An arginine-rich surface poses an awkward chemical problem. Each arginine has a positively charged tip on a long, flexible, partly nonpolar stem, so a binder has to contend with charge and shape at once. The site studied here, on a YlxR domain-containing protein from Mycobacteriales, had arginines spread over strands, loops and a helix.

Target sequence: MVHSDPSLHREKPPMRTCVGCRQCRPAAELVRLVADTGSRPPVVVIDHRKTMSGRGAWLHPDPECLGTAVQRKAFARAFRIGGLTVDSELLRREIESVATQRGRHKPATEEQVAEDMSTP

Starting design, a minibinder of 91 residues: PILEILIKAFEKLAKRYVKRYPKLVKESDVRIGIKKEKGIPIVYLNVGGRLVAEAYIREGEVRVILREGDEIDMFDGPLEEVLKFIEFYNQ

The two are predicted to dock like this:
Amino acid sequence: MVHSDPSLHREKPPMRTCVGCRQCRPAAELVRLVADTGSRPPVVVIDHRKTMSGRGAWLHPDPECLGTAVQRKAFARAFRIGGLTVDSELLRREIESVATQRGRHKPATEEQVAEDMSTP
Amino acid sequence: PILEILIKAFEKLAKRYVKRYPKLVKESDVRIGIKKEKGIPIVYLNVGGRLVAEAYIREGEVRVILREGDEIDMFDGPLEEVLKFIEFYNQ
């Protein structure tokens, strides 16, 4: 008889639906997004360790999935938080960073620099 | 008719929860109905006092939001595809 650790036996892998492309995939293939209500206004952030409390939505680490979710206004209704802000440019950059770290290093020649995030 | 179809889909979903967790959830703990938020009718399913599902019509499509604890699974599409999504959720 084997141990009952689900990760060792994959008897019940957690499945989640990408809010962009709507595919049901193992949670390990997706990033978790959480509304950070400690900020003002509240903002959507990536829960990199998948440990943050609160409602979580799931997304492929793929800029196209993020774009679709933003275009369809998925986050406001999913999180049910008034005034929720989605910084799609920042999230896109963070999503691309996750994609690079999961598969392989990002090719240096394709990196676009989007700096000067200083604001008054 | 779309809202009534969604209500029936949520009735089936609720019966699956009751059947799967008979010690934790009874049919008397199930609430299904329609509420309005900012003028939009939303079909909802509450189980044991927790919001488990919502659905509504949006921009010519149906959107459904299913909740497992804190985790959110959302699907937008034609009614037929939404019904499939609900049917196969957490088989």

All structures and effects on binding were computed predictions, and none was measured. Each step made one or two substitutions in the parent, meaning the best design up to that point.

Step 1 changed the binder's L to Y at position 51 in strand 3 and E to Y at position 61 in strand 4. The leucine had only grazed target R80, while the glutamate had formed a salt bridge with target R72. The pair was expected to hurt binding badly. The variant could not be placed reliably on the target, so its contacts were unknown, though losing the charge at position 61 was a plausible cause.

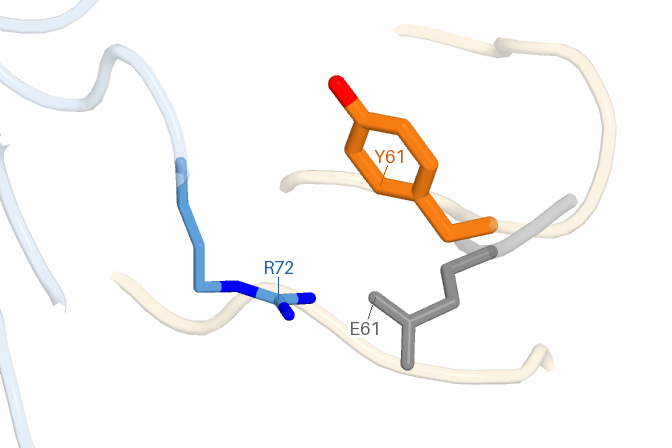
E to Y at position 61 beside target R72, overlaid on the parent's pose, with the old side chain gray, the new one orange and the target blue. Dashes in these pictures mark polar contacts in a single prediction; the text goes by what most predictions agree on, which may be fewer bonds.

In step 2, the substitution was Y to F at position 56, where the strand 3 tyrosine had rested against target R77. This was expected to hurt severely, and no dependable pose emerged. Phenylalanine lacks only the hydroxyl, which suggested that this group mattered, although the parent's packing contact did not explain why.

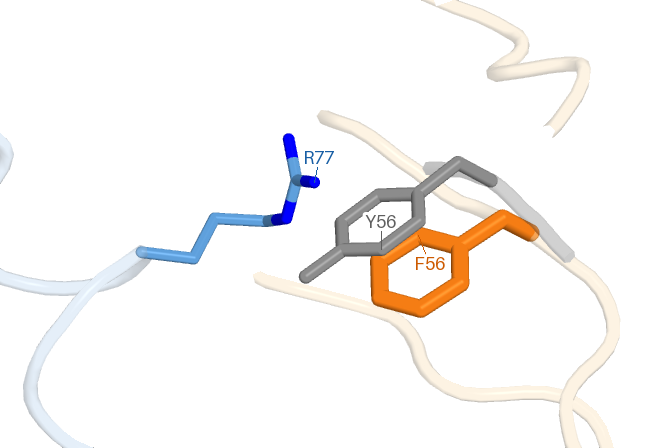
Y to F at position 56, with target R77.

Step 3 combined F to Y at position 75 in strand 5 with F to L at position 85 in helix 2. The two rings had lain against target R22 and T17, respectively. Binding was expected to suffer greatly, and the modelled complex was too uncertain to read. Either the added hydroxyl or the smaller leucine might have disturbed the packing.

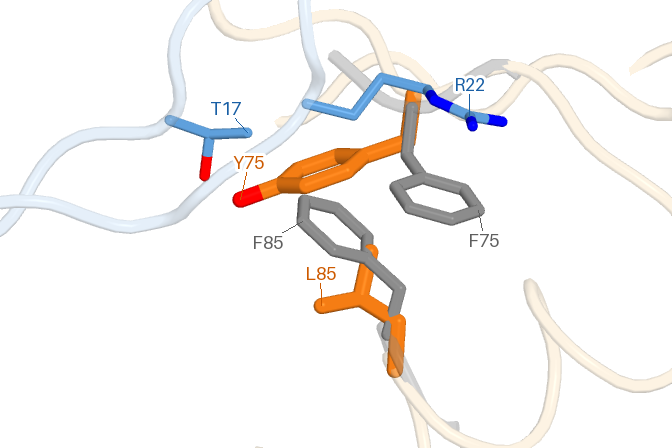
F to Y at position 75 and F to L at position 85, overlaid on the parent's pose, with target T17 and R22.

Step 4 made E to D at position 54 and D to Q at position 73. The glutamate, in strand 3, had bridged to target R77 and R80. The aspartate, in strand 5, had paired with target R16 and hydrogen-bonded to the backbone and side chain of target T17. Together the substitutions were expected to hurt a great deal. With no trustworthy pose, the shorter reach at one position could not be weighed against the lost charge at the other.

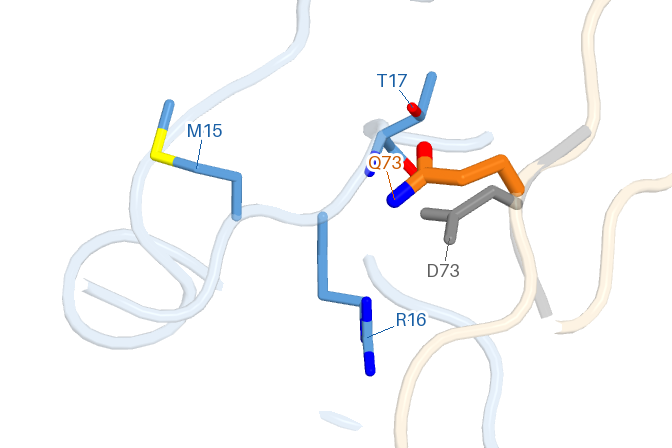
D to Q at position 73, overlaid on the parent's pose, with target M15, R16 and T17.

Step 5 tried E to N at position 71. This strand 5 glutamate had packed against target R16 and W58, hydrogen-bonded to that tryptophan and formed a salt bridge with target R32. The change was expected to hurt substantially. In a shifted pose, asparagine kept the packing and the hydrogen bond but lost the salt bridge, which pointed to the negative charge as the important feature.

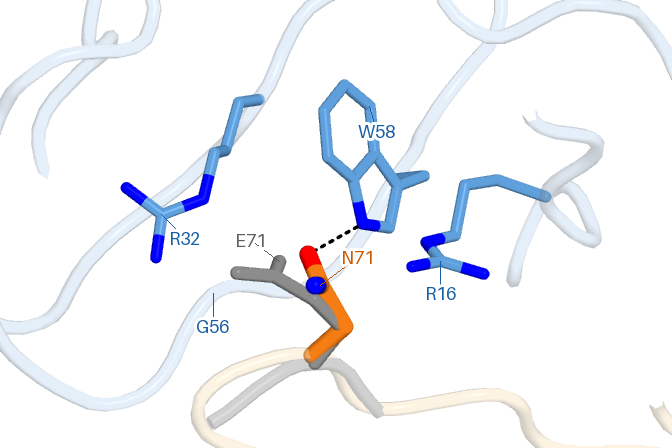
E to N at position 71, with target R16, R32 and W58.

Step 6 paired E to D at position 54 with Y to F at position 56, altering the acid that had bridged to target R77 and R80 and the ring that had leaned on the first of these. The combination was expected to do serious harm, and its placement was uncertain. Because the phenylalanine alone had fared similarly, this revealed little about the aspartate.

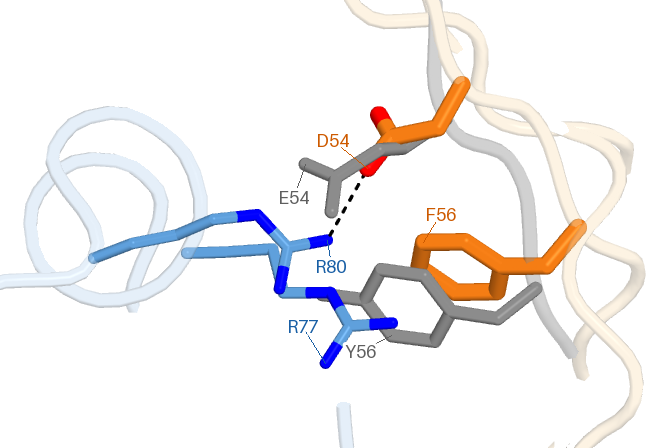
E to D at position 54 and Y to F at position 56, with target R77 and R80.

The lone substitution in step 7 was E to Q at position 61, the salt-bridge partner of target R72. It was expected to hurt sharply, and it left no reliable pose. Glutamine is close to glutamate in size but neutral, so lost charge was the likely reason, as it may have been in step 1.

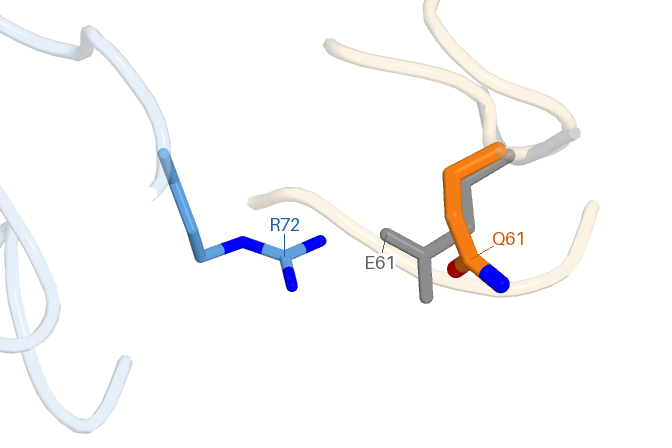
E to Q at position 61, overlaid on the parent's pose, with target R72.

Step 8 introduced I to Q at position 42 in strand 2 and F to W at position 75. The isoleucine had just brushed target R77, and the phenylalanine had sat against target R22. These were expected to hurt heavily, and no new contacts could be assigned. The polar glutamine might have unsettled the binder's sheet, or the larger ring might have fitted poorly.

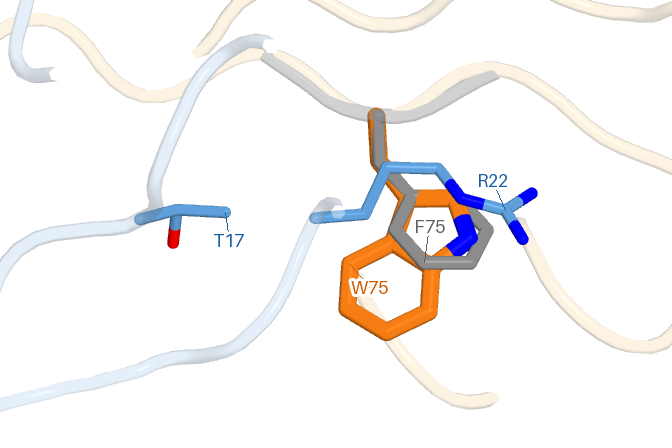
F to W at position 75, overlaid on the parent's pose, with target T17 and R22.

Step 9 changed R to W at position 63 in strand 4. The binder's arginine had hydrogen-bonded to the backbone of target R72 while sitting close to that residue's positive charge. The substitution was expected to help, and the variant became the parent. Tryptophan packed against target R72 and R77, and the pose shifted. Binder D76 gained a salt bridge with target R22, while binder E37 lost its bridge to target R77 and binder Y56 stopped packing there. Trading a repelling charge for a broad ring, which suits both the stem and the tip of an arginine, probably explained the gain.

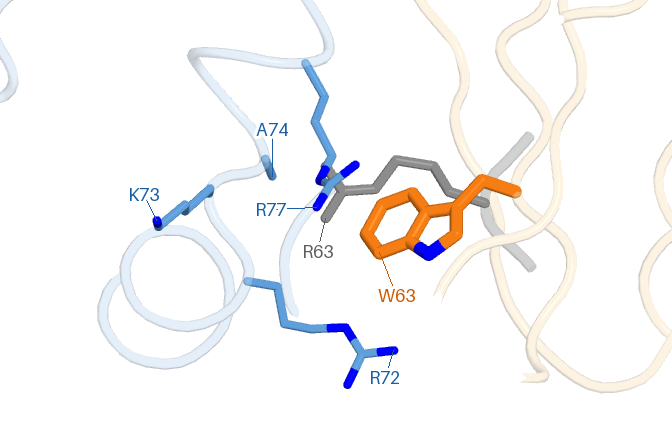
R to W at position 63, with target R72, K73, A74 and R77.

Step 10 added E to L at position 37 in strand 1 and R to D at position 58 in strand 3. The glutamate had paired with target R80, and the arginine had pressed against target R77 despite their like charges. This pair was expected to help, and both were carried forward. Leucine packed against target R80, and aspartate formed a salt bridge with target R77. Turning repulsion into attraction was a plausible benefit, but neither substitution was tested alone.

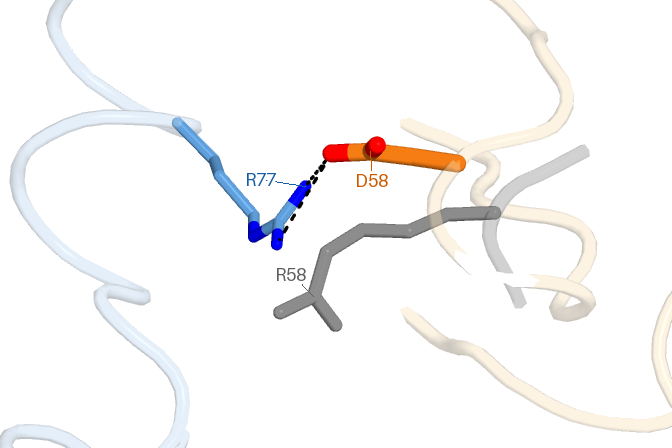
R to D at position 58, with target R77.

Step 11 made P to D at position 78, a binder loop residue with no lasting target contact. It was expected to leave binding about the same, so the parent was kept. The aspartate found no steady partner either, and was presumably too far from the target to matter.

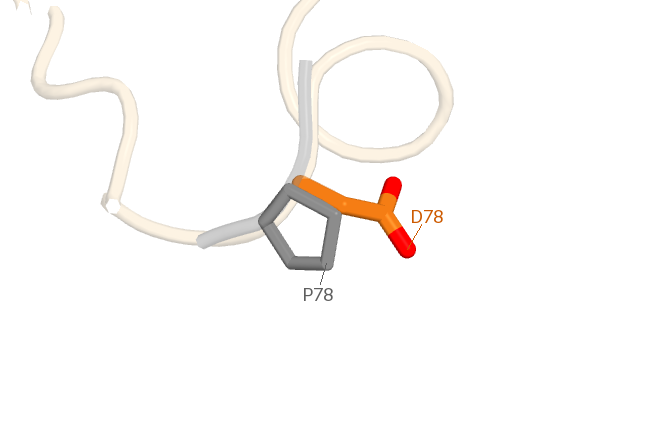
P to D at position 78, with no target residue near enough to be drawn.

Step 12 brought L to E at position 37, restoring the starting residue, and V to E at position 52 in strand 3. The leucine had rested on target R80, and the valine had made no consistent contact. Together they were expected to help, giving a new parent. Binder E37 regained its salt bridge with target R80, and binder K35 no longer sat near that arginine, although binder E68 lost a bridge to target R16. Binder E52 had no steady partner. Better overall charge matching might have been responsible, but the two contributions could not be separated.

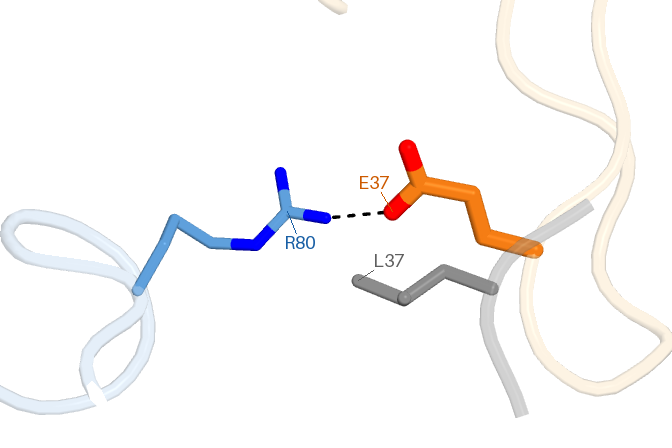
L to E at position 37, with target R80.

In step 13, D to Y at position 73 came with F to N at position 85. The aspartate had held target R16 by a salt bridge and target T17 by hydrogen bonds, and the phenylalanine had packed against the same threonine. The expected harm to binding was large. Tyrosine packed against and hydrogen-bonded to target R16, but neither new residue held target T17, and binder F75 came away from target R22. Losing both the salt bridge and the grip on the threonine was the likely cost.

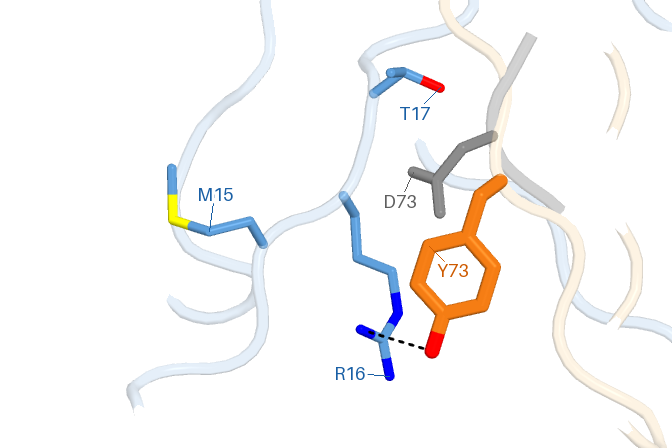
D to Y at position 73, with target M15, R16 and T17.

Step 14 tested Y to W at position 56, whose tyrosine hydrogen-bonded to target R77 in this parent. The swap was expected to hurt. Tryptophan lay against the arginine without the hydrogen bond. Like the earlier phenylalanine, it suggested that an aromatic ring without the hydroxyl was not enough here.

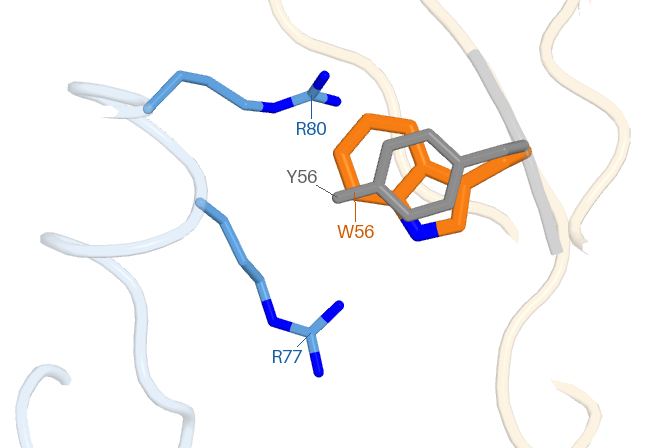
Y to W at position 56, with target R77 and R80.

Step 15 joined E to Q at position 71 with D to E at position 76, both in strand 5. The glutamate had bridged to target R32, and the aspartate to target R22 and R72. The two were expected to hurt greatly. Binder E76 kept both salt bridges, whereas binder Q71 retained its contacts with target R16 and W58 but lost the bridge to target R32. The resemblance to step 5 made the neutral glutamine the likelier cause.

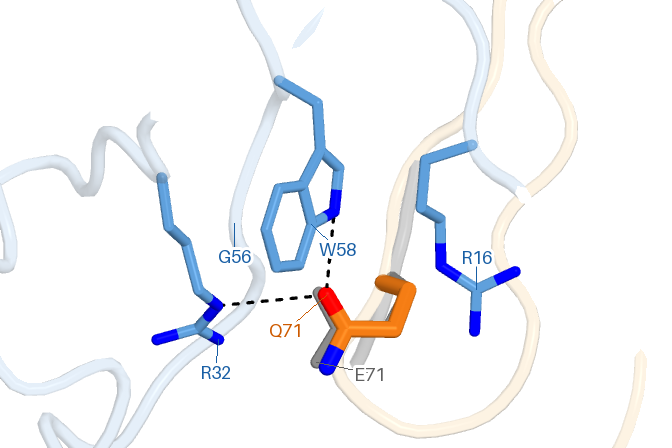
E to Q at position 71, with target R16, R32 and W58.

Step 16 made E to K at position 71, the partner of target R32, and F to L at position 75, which had packed against target R22. Binding was expected to suffer severely. Leucine still reached its arginine, but lysine lost the contacts with target R32 and W58 and put a positive charge beside target R16, which also parted from binder D73. The reversed charge probably disrupted this whole polar cluster.

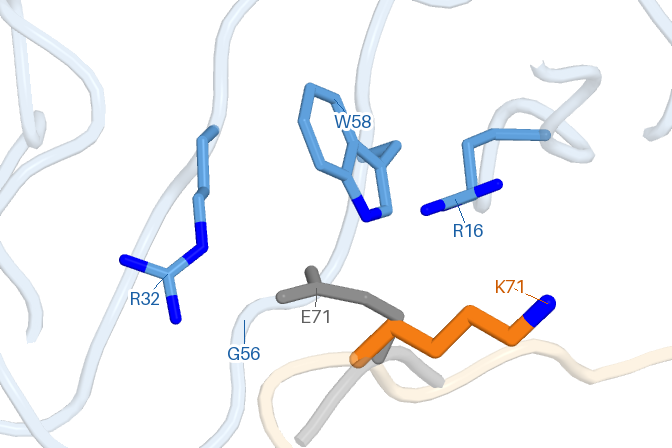
E to K at position 71, with target R16, R32 and W58.

Step 17 combined R to H at position 67 in strand 4 with E to R at position 71. The binder's arginine had lain against the like-charged target R55, and the glutamate had engaged target R16, R32 and W58. This was expected to hurt badly. Histidine kept the packing on target R55 without the charge conflict, but binder R71 brought its own charge next to target R16. The salt bridges from binder positions 71 and 73 both disappeared, which likely outweighed any relief at position 67.

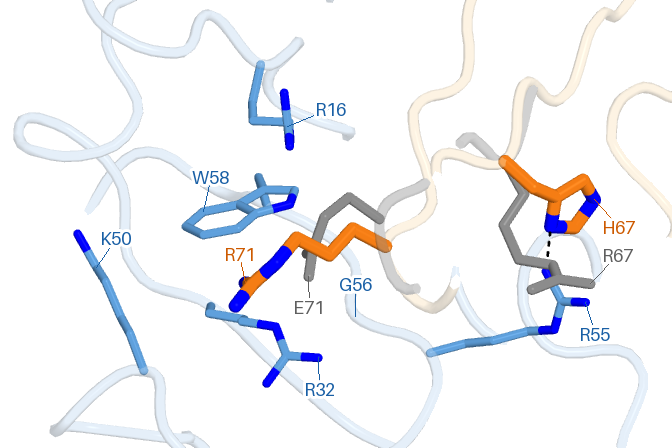
E to R at position 71 and R to H at position 67, with target R16, R32, R55 and W58.

Step 18 changed only D to S at position 73, where the aspartate had packed against and bonded to target R16 and T17. Serine was expected to hurt. It made just a glancing contact with the threonine, presumably because it lacked the reach and charge to hold both partners.

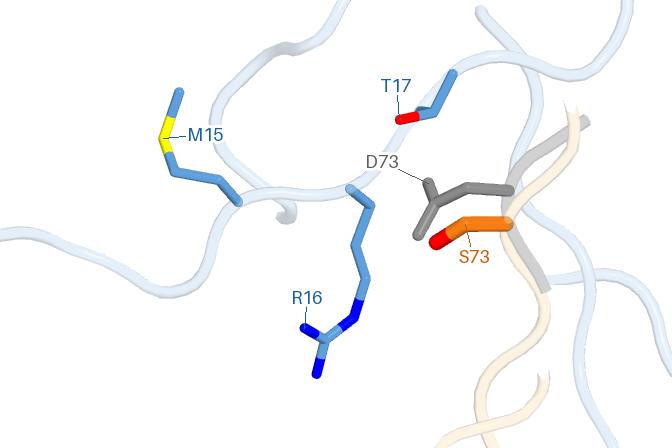
D to S at position 73, with target M15, R16 and T17.

Step 19 made W to Q at position 63 and I to T at position 72. The tryptophan had covered target R72 and R77. The strand 5 isoleucine had nestled among target R55, G56, A78 and F79, with a backbone hydrogen bond to the glycine. The pair was expected to hurt a great deal. Glutamine hydrogen-bonded to target R77, which lost its links to binder Y56 and D58. Threonine kept the backbone bond and added another hydrogen bond to the glycine, but packed only against target A78. Reduced nonpolar contact at either position could have contributed.

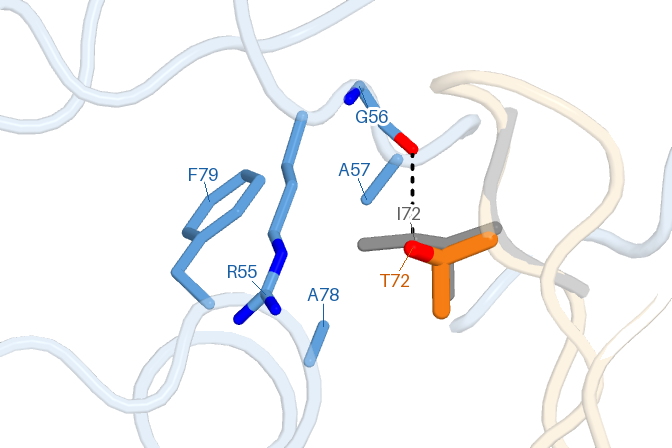
I to T at position 72, with target R55, G56, A78 and F79.

The best design overall came from step 12 and was predicted to bind far better than the start. It carried V to E at position 52, R to D at position 58 and R to W at position 63, and its interface was modelled with confidence.

Final sequence: PILEILIKAFEKLAKRYVKRYPKLVKESDVRIGIKKEKGIPIVYLNVGGRLEAEAYIDEGEVWVILREGDEIDMFDGPLEEVLKFIEFYNQ

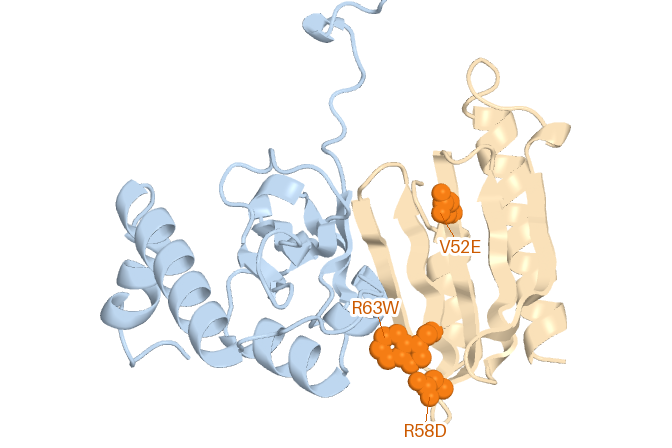
The final complex, with the target pale blue, the binder pale orange and the side chains that differ from the start as orange spheres.

For this target, the predictions favored an acidic sheet with well-placed nonpolar side chains. Binder strand 5 carried much of the interface, with E71 facing target R32 and W58, and D73 holding target R16 and T17. Binder D70 and I72 made backbone hydrogen bonds to target G56, while binder I72 and M74 covered the nonpolar patch around target A78. Binder F75 and F85 added packing, though neither these rings nor the isoleucine were varied alone.

Around target R72, R77 and R80, the predictions favored tryptophan at binder position 63 and tyrosine at 56, accompanied by acids at 37, 54, 58 and 76. Glutamate at 61 also mattered, at least in the starting pose. They argued against neutralizing or reversing the acids that met target arginines, especially at position 71, against giving up the hydroxyl at position 56, and against placing more positive charge beside the target's own.